Student: What is the target, and where does the binder sit on it?

Tutor: It is acyl-ACP--UDP-N-acetylglucosamine O-acyltransferase from Xylella fastidiosa, possibly just one domain of it. The site is a patch of loops toward the end of the chain shown. All the structures and outcomes here come from computation, and none has been checked at the bench.

Student: The target sequence is: MIGGKTKIGRNSVIGTKVTITCNADIGNNVCIGKESKINNKVRIEDHVVIGESVSIGYNTHLGQSVNIGYNVHLGQSVSIGHKVHLGESVSVDDNVHIGESVSIGDYVHLGESVSIAKLACIARHASISHRACIGESVRVVEFARIAPGAIVSQ

The starting minibinder, of 64 residues, is: REVEVEVVAPRSEFRRVVRRIVRDARREGATVEQRNLRNGAQRIVIRDRRGNVTVIDARAEEHQ

Here is the predicted structure of the unmutated complex.
Amino acid sequence: MIGGKTKIGRNSVIGTKVTITCNADIGNNVCIGKESKINNKVRIEDHVVIGESVSIGYNTHLGQSVNIGYNVHLGQSVSIGHKVHLGESVSVDDNVHIGESVSIGDYVHLGESVSIAKLACIARHASISHRACIGESVRVVEFARIAPGAIVSQ
Amino acid sequence: REVEVEVVAPRSEFRRVVRRIVRDARREGATVEQRNLRNGAQRIVIRDRRGNVTVIDARAEEHQ
């Protein structure tokens, strides 16, 4: 089901049981896996691959060549830069910003208003609490628990 | 500069996770010191070649 004023670019493939609501802007060569839900005012740039059972909240932006795994949840007003990878079962809360070329492992949770700078690598099962800031090229080890508001640089 | 990080892993994965942390740090040229704490927890101090210090308090989850 595709709502009004939604635009879908050339060569994009939409899986079965996908819901795309109003005012979505989906670029060229985008793949959206089955049973995914794309909310109002979502913008998805060219060459994005979205897995099955993905939920993308209102006003969220996916940059060019983003890859999103199975069972991922993106909240409202999330900004994801170019060439980002999100593993399976990742949960991203509202107002998160993810910079260019970031890699997020499976089962990672990003709390509300988290900021992750470009080239950072967040290993699987890490939990980044709300308002934390992860600096450029920082590597967060698996199962790490980053405290609310923490600033991790390097 | 010093950064403190908590790591909490399932008991079945704890040894592997700690080993991975130490191995990766040494591959980057860092000095690694490990101190055993109570109940099998560990404090891992990683000093990179620039003098930056990362302190990791690692412990296993307590659950079935």

How do they meet?

Tutor: The binder's first strand and the loop after it run alongside the target's Phe143, Ala144 and Arg145. Its first helix faces the target's Arg124, Val141, Glu142 and Phe143. Every residue we mention above 100 belongs to the target, and the rest to the binder. Each mutant is compared with the reference, the best design so far, which begins as the starting sequence.

Student: What happens with Glu13Pro and Ile21Gln?

Tutor: Predicted affinity decreases sharply. In the reference, Glu13 forms a salt bridge with Arg124 and rests against Phe143, while Ile21 touches Val141. The mutant has no reliable placement on the target. Proline removes the charge and can disrupt a helix, and glutamine makes a hydrophobic contact polar, so either could be responsible.

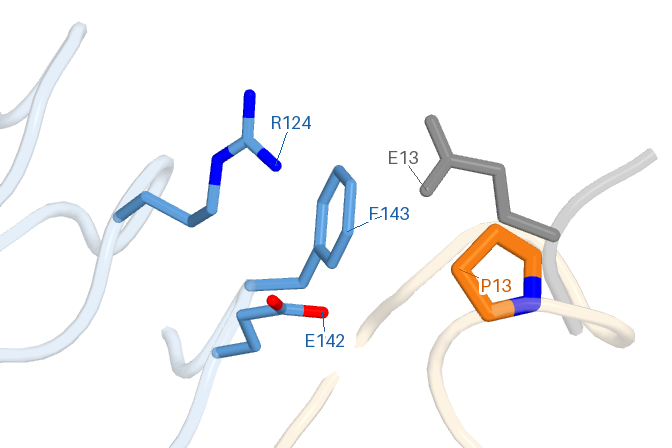
Glu13Pro near the target's Arg124, Glu142 and Phe143, with the old side chain gray, the new one orange and target residues blue. Throughout, dashed lines are the polar contacts of just the one model drawn; only those that persist from model to model count as bonds in the text.

Student: And Val7Lys with Val8Asp?

Tutor: That pair is predicted to be strongly deleterious. Val7, in the first strand, lies against Phe143 and Ala144. Val8, just beyond it, makes a backbone hydrogen bond with Phe143 and leans on Arg145. Aspartate might seem a natural partner for that arginine, but no dependable pose emerges. Two charges probably suit this closely fitted stretch poorly.

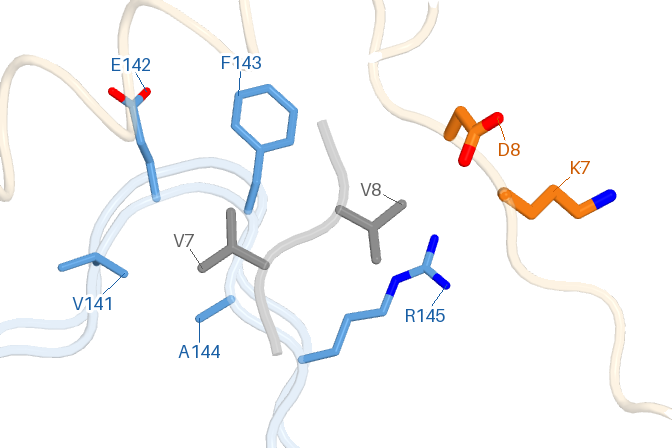
Val7Lys and Val8Asp, overlaid on the reference pose, with the target's Val141 through Arg145.

Student: What about Val8Trp with Ile21Leu?

Tutor: This mutant is a poorer predicted binder. Both positions stay hydrophobic, yet the pose becomes uncertain. Tryptophan may be too bulky beside Phe143 and Arg145, or leucine may fit Val141 less well than isoleucine does.

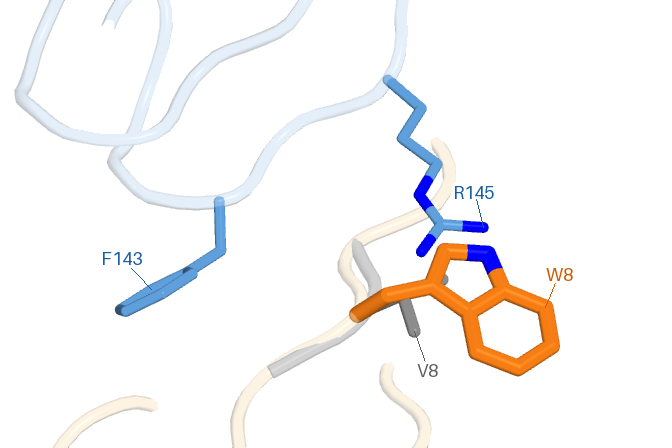
Val8Trp beside the target's Phe143 and Arg145.

Student: Suppose Ile21Leu comes with Glu6Tyr instead.

Tutor: The result is a predicted loss, again without a trustworthy pose. Glu6 pairs with Arg145 through its backbone, which tyrosine could also do in principle, though it gives up a negative charge near that arginine. The shared Ile21Leu is a suspect, but it never appears alone.

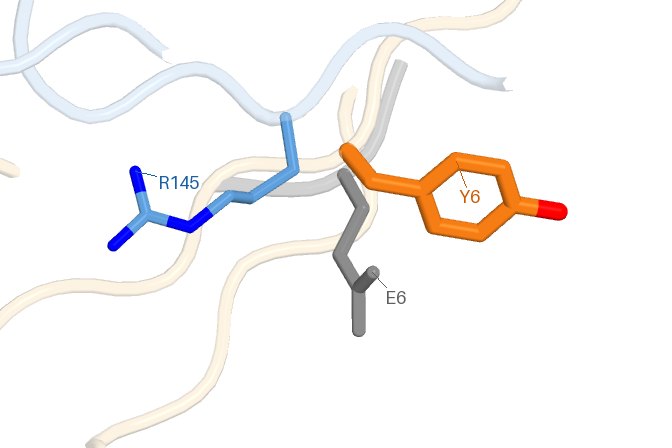
Glu6Tyr next to the target's Arg145.

Student: How do Val7Ala and Arg20Met fare?

Tutor: They are predicted to be damaging, and the binder's position is left unresolved. Alanine offers less surface to Phe143 and Ala144 than valine. Arg20, on the helix, only grazes Glu142, but methionine removes any attraction between their charges. The two effects can't be separated, so the starting design remains the reference.

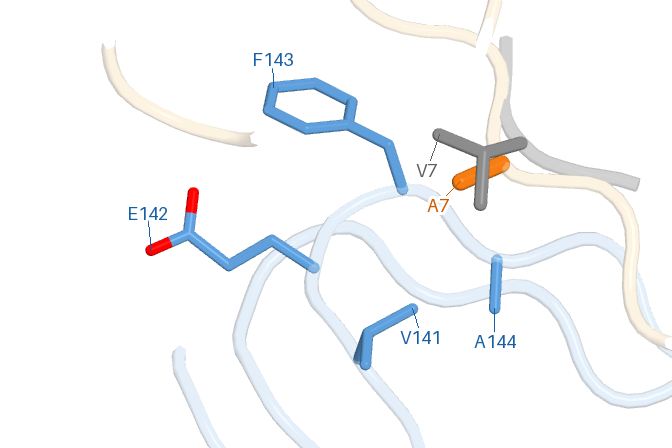
Val7Ala with the target's Val141, Glu142, Phe143 and Ala144.

Student: What does Ala9Pro do?

Tutor: It is predicted to be beneficial. Residue 9 lies in the loop between the first strand and the helix, and it touches Phe143 both before and after. Proline restricts the backbone, so it plausibly holds the loop in a suitable shape while setting its ring against the aromatic side chain. This mutant becomes the reference.

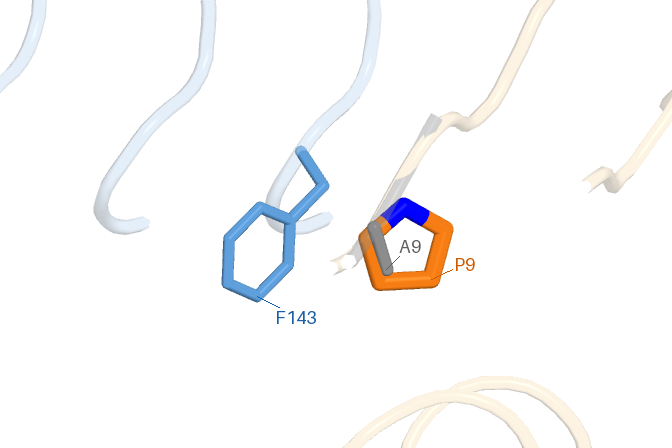
Ala9Pro against the target's Phe143.

Student: Next is Pro10His with Ile21Val.

Tutor: Predicted affinity decreases. His10 still meets Phe143, and Val21 still meets Val141. The mutant even adds a hydrogen bond from Arg1 to Ser153 and a contact between Val5 and Ala144, so the contacts don't explain the result. A looser loop or a smaller side chain against Val141 might.

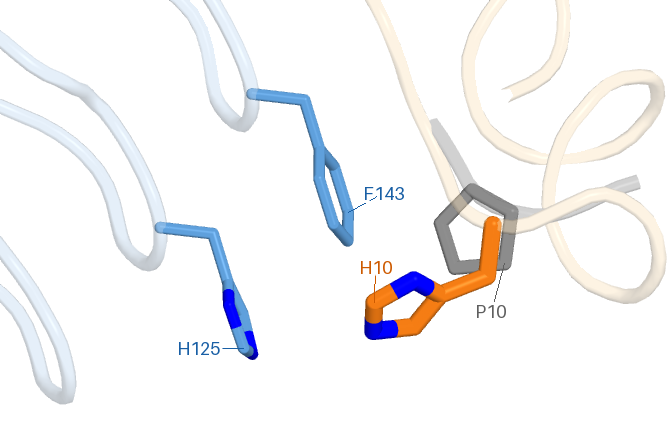
Pro10His near the target's His125 and Phe143.

Student: And Pro10Ala together with Glu13Gln?

Tutor: That brings a large predicted loss, with no convincing pose. Both original residues touch Phe143. Alanine lacks proline's ring, and glutamine keeps glutamate's shape but not the charge that pairs with Arg124. It would also relieve the repulsion between Glu13 and nearby Glu142, but any such relief fails to rescue the pair.

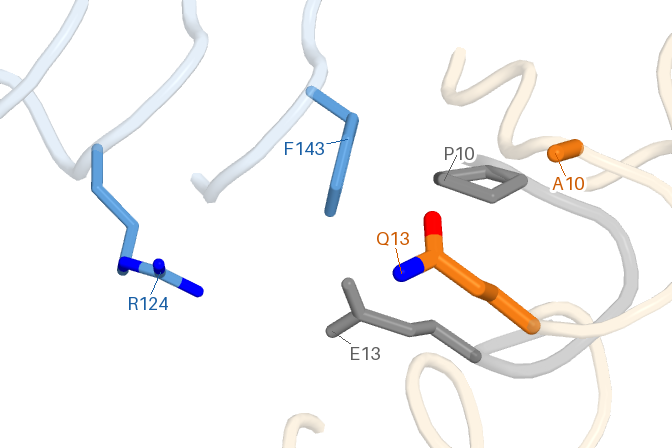
Glu13Gln and Pro10Ala with the target's Arg124 and Phe143.

Student: What comes of Arg1Ser with Ile56Tyr?

Tutor: This is a much better predicted binder. Ile56, on the fourth strand, has no lasting contact with the target, whereas Tyr56 reaches Val141. Residue 1 has no stable contact in either form, and Val7 loses its contact with Ala144. The tyrosine's extra reach over a hydrophobic spot is the likelier cause, although removing a positive charge could also help. Both swaps go into the reference.

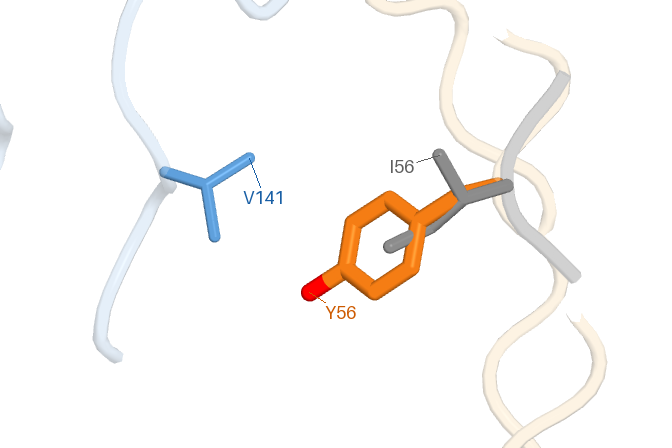
Ile56Tyr beside the target's Val141.

Student: Back in the loop, what about Pro9Ile?

Tutor: It is predicted to be deleterious. Isoleucine still touches Phe143, Val7 regains Ala144, and Glu13 is no longer close to the like charge of Glu142. Those changes look harmless or helpful, which suggests that proline contributes backbone shape beyond a simple hydrophobic contact.

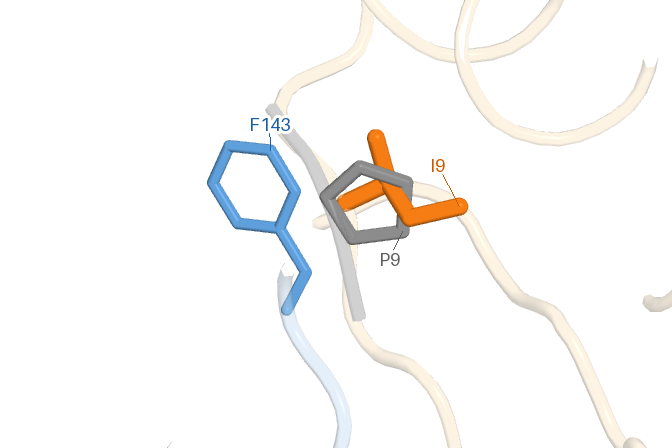
Pro9Ile against the target's Phe143.

Student: How about Glu2Ser with Val5Ile?

Tutor: Predicted affinity increases. Both are in the first strand. Ile5 keeps valine's contacts with Ala144 and Ile146, and its extra carbon may fill that space better. Ser2 just brushes Gln154, the target's last residue, where Glu2 has no regular partner. Gln154 also gains a hydrogen bond from Ser1 and contacts with Val3 and Asn52. Neither swap can take sole credit, and both are carried forward.

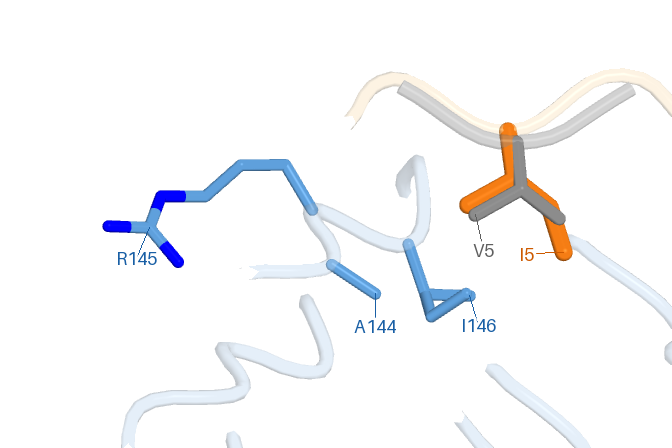
Val5Ile with the target's Ala144, Arg145 and Ile146.

Student: What happens with Arg16Lys and Glu28Leu?

Tutor: They are predicted to be neutral. On the helix, Arg16 forms a salt bridge with Glu142 but also sits near the positive Arg124, and Glu28 forms one with Arg139. Neither replacement holds a contact with the target. Exposed salt bridges often contribute little, and losing the repulsion from Arg124 may offset some cost. The reference stays as it is.

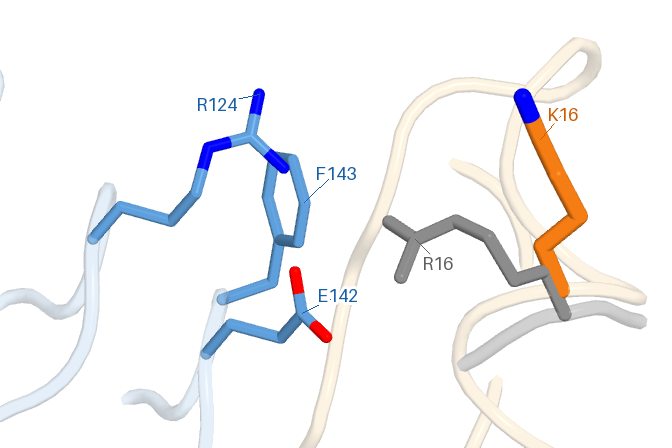
Arg16Lys near the target's Arg124, Glu142 and Phe143.

Student: And Pro9Gln?

Tutor: Here the predicted loss is large. Glutamine still touches Phe143, but Ser1, Val3 and Asn52 all lose their contacts with Gln154. A flexible, polar residue in the loop may shift the binder enough to affect distant contacts. Alanine, isoleucine and glutamine all reach Phe143, yet each ranks below proline, consistent with a need for rigidity.

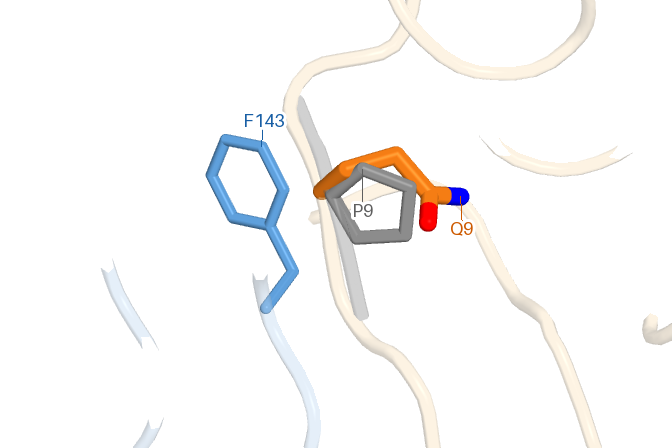
Pro9Gln against the target's Phe143.

Student: What about its neighbor, with Pro10Met?

Tutor: That swap is predicted to be severely damaging. Pro10 rests on Phe143, and with methionine the binder has no well-defined placement. This single swap shows that position 10 matters in its own right. Methionine is hydrophobic too, so proline's shape probably counts, as the histidine and alanine mutants also suggest.

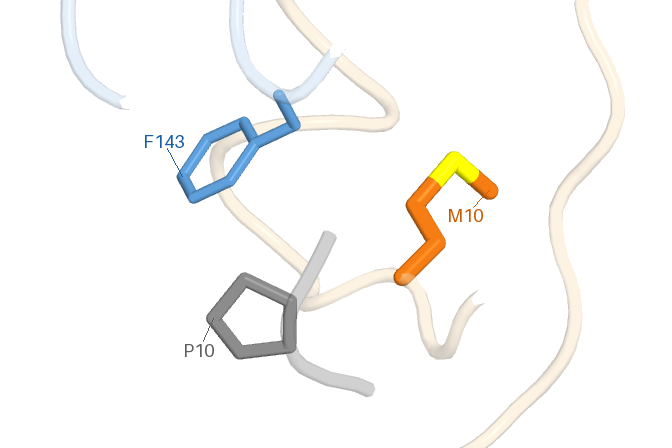
Pro10Met, overlaid on the reference pose, beside the target's Phe143.

Student: How does Tyr56Leu turn out?

Tutor: It makes a far poorer predicted binder. Leucine only skims Val141, the contacts of Ser1, Val3 and Asn52 with Gln154 disappear, and Arg59 comes close to the similarly charged Arg145. This isolates the tyrosine's importance. Neither isoleucine nor leucine engages Val141 well from this strand, so the longer, flat ring seems to be what fits.

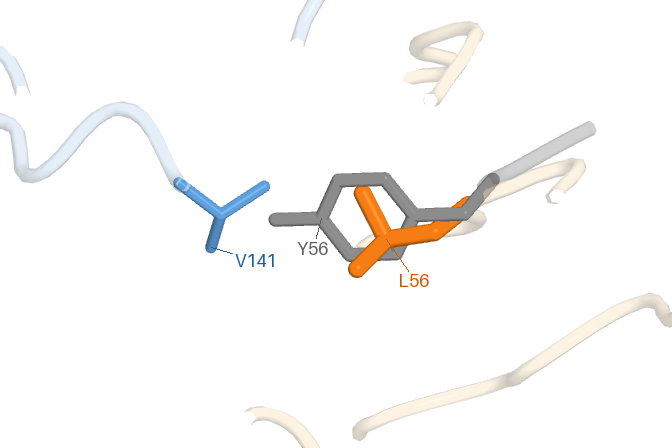
Tyr56Leu beside the target's Val141.

Student: What does Glu13Met do?

Tutor: Predicted affinity decreases. Methionine keeps the contact with Phe143 and avoids repelling Glu142, but cannot form the salt bridge with Arg124. The bridge from Arg16 to Glu142 also goes, as do the contacts of Ser1 and Val3 with Gln154. Every replacement of Glu13 removes its charge and appears in a lower-ranked mutant, so its pairing with Arg124 probably helps position the helix.

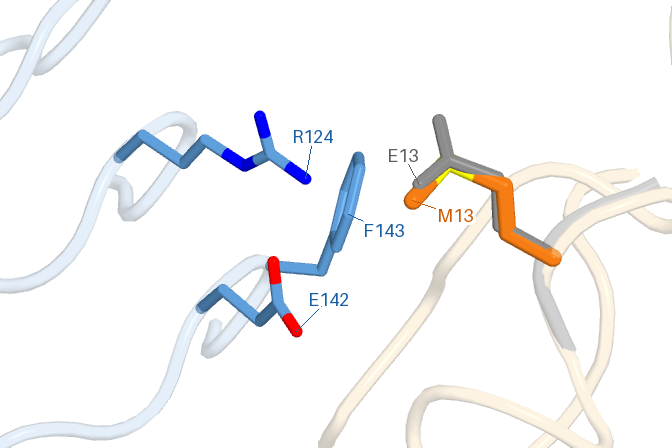
Glu13Met with the target's Arg124, Glu142 and Phe143.

Student: And Glu6Trp with Val8Ile?

Tutor: The pair is predicted to be highly deleterious. Both backbone hydrogen bonds survive, from residue 6 to Arg145 and from residue 8 to Phe143, and Ile8 still leans on Arg145. Farther away, Gln154 loses its contact with Val3 and its hydrogen bond to the backbone of Val53. The local contacts don't account for so large a drop. Added bulk or the missing negative charge may be involved.

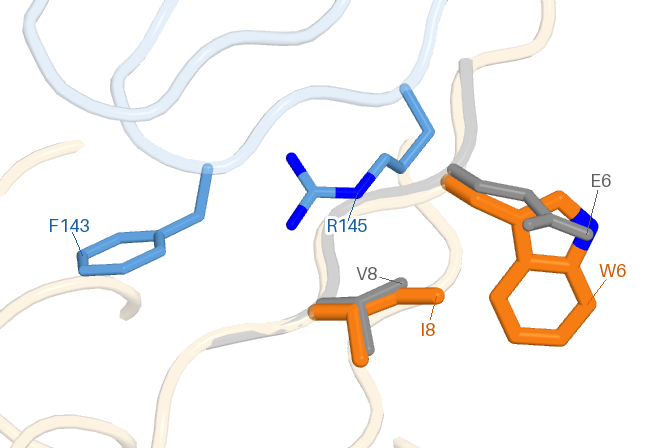
Glu6Trp and Val8Ile with the target's Phe143 and Arg145.

Student: Which design is best overall?

Tutor: The one combining Arg1Ser, Glu2Ser, Val5Ile, Ala9Pro and Ile56Tyr. It is a much better predicted binder than the start, and its interface is modelled with confidence.

Its sequence is: SSVEIEVVPPRSEFRRVVRRIVRDARREGATVEQRNLRNGAQRIVIRDRRGNVTVYDARAEEHQ

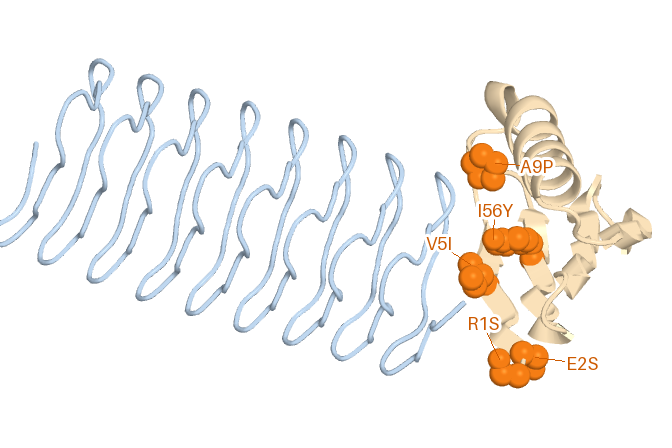
The final complex, with the target pale blue, the binder pale orange and the side chains that differ from the start as orange spheres.

Student: So what does this target want from a binder?

Tutor: The predictions favor surrounding Phe143 with Val7, Pro9, Pro10, Glu13 and Val17, while the backbones of residues 6 and 8 hydrogen-bond to Arg145 and Phe143. The clearest preferences are proline at 9 and 10, a negative charge at 13 facing Arg124, and tyrosine at 56 reaching Val141.

With less certainty, they favor isoleucine at 5 against Ala144 and Ile146, isoleucine at 21 against Val141, and serines at 1 and 2. Gln154 is held by Ser1, Val3, Asn52, Val53 and Thr54, and several poorer mutants lose part of that grip. The salt bridges of Arg16 and Glu28 appear dispensable, at least when removed together.

The predictions argue against replacing either loop proline, neutralizing Glu13 or trading Tyr56 for an aliphatic side chain. On the weaker evidence of paired swaps, they also discourage aromatic residues at 6, and charge or a change of size at 7 and 8.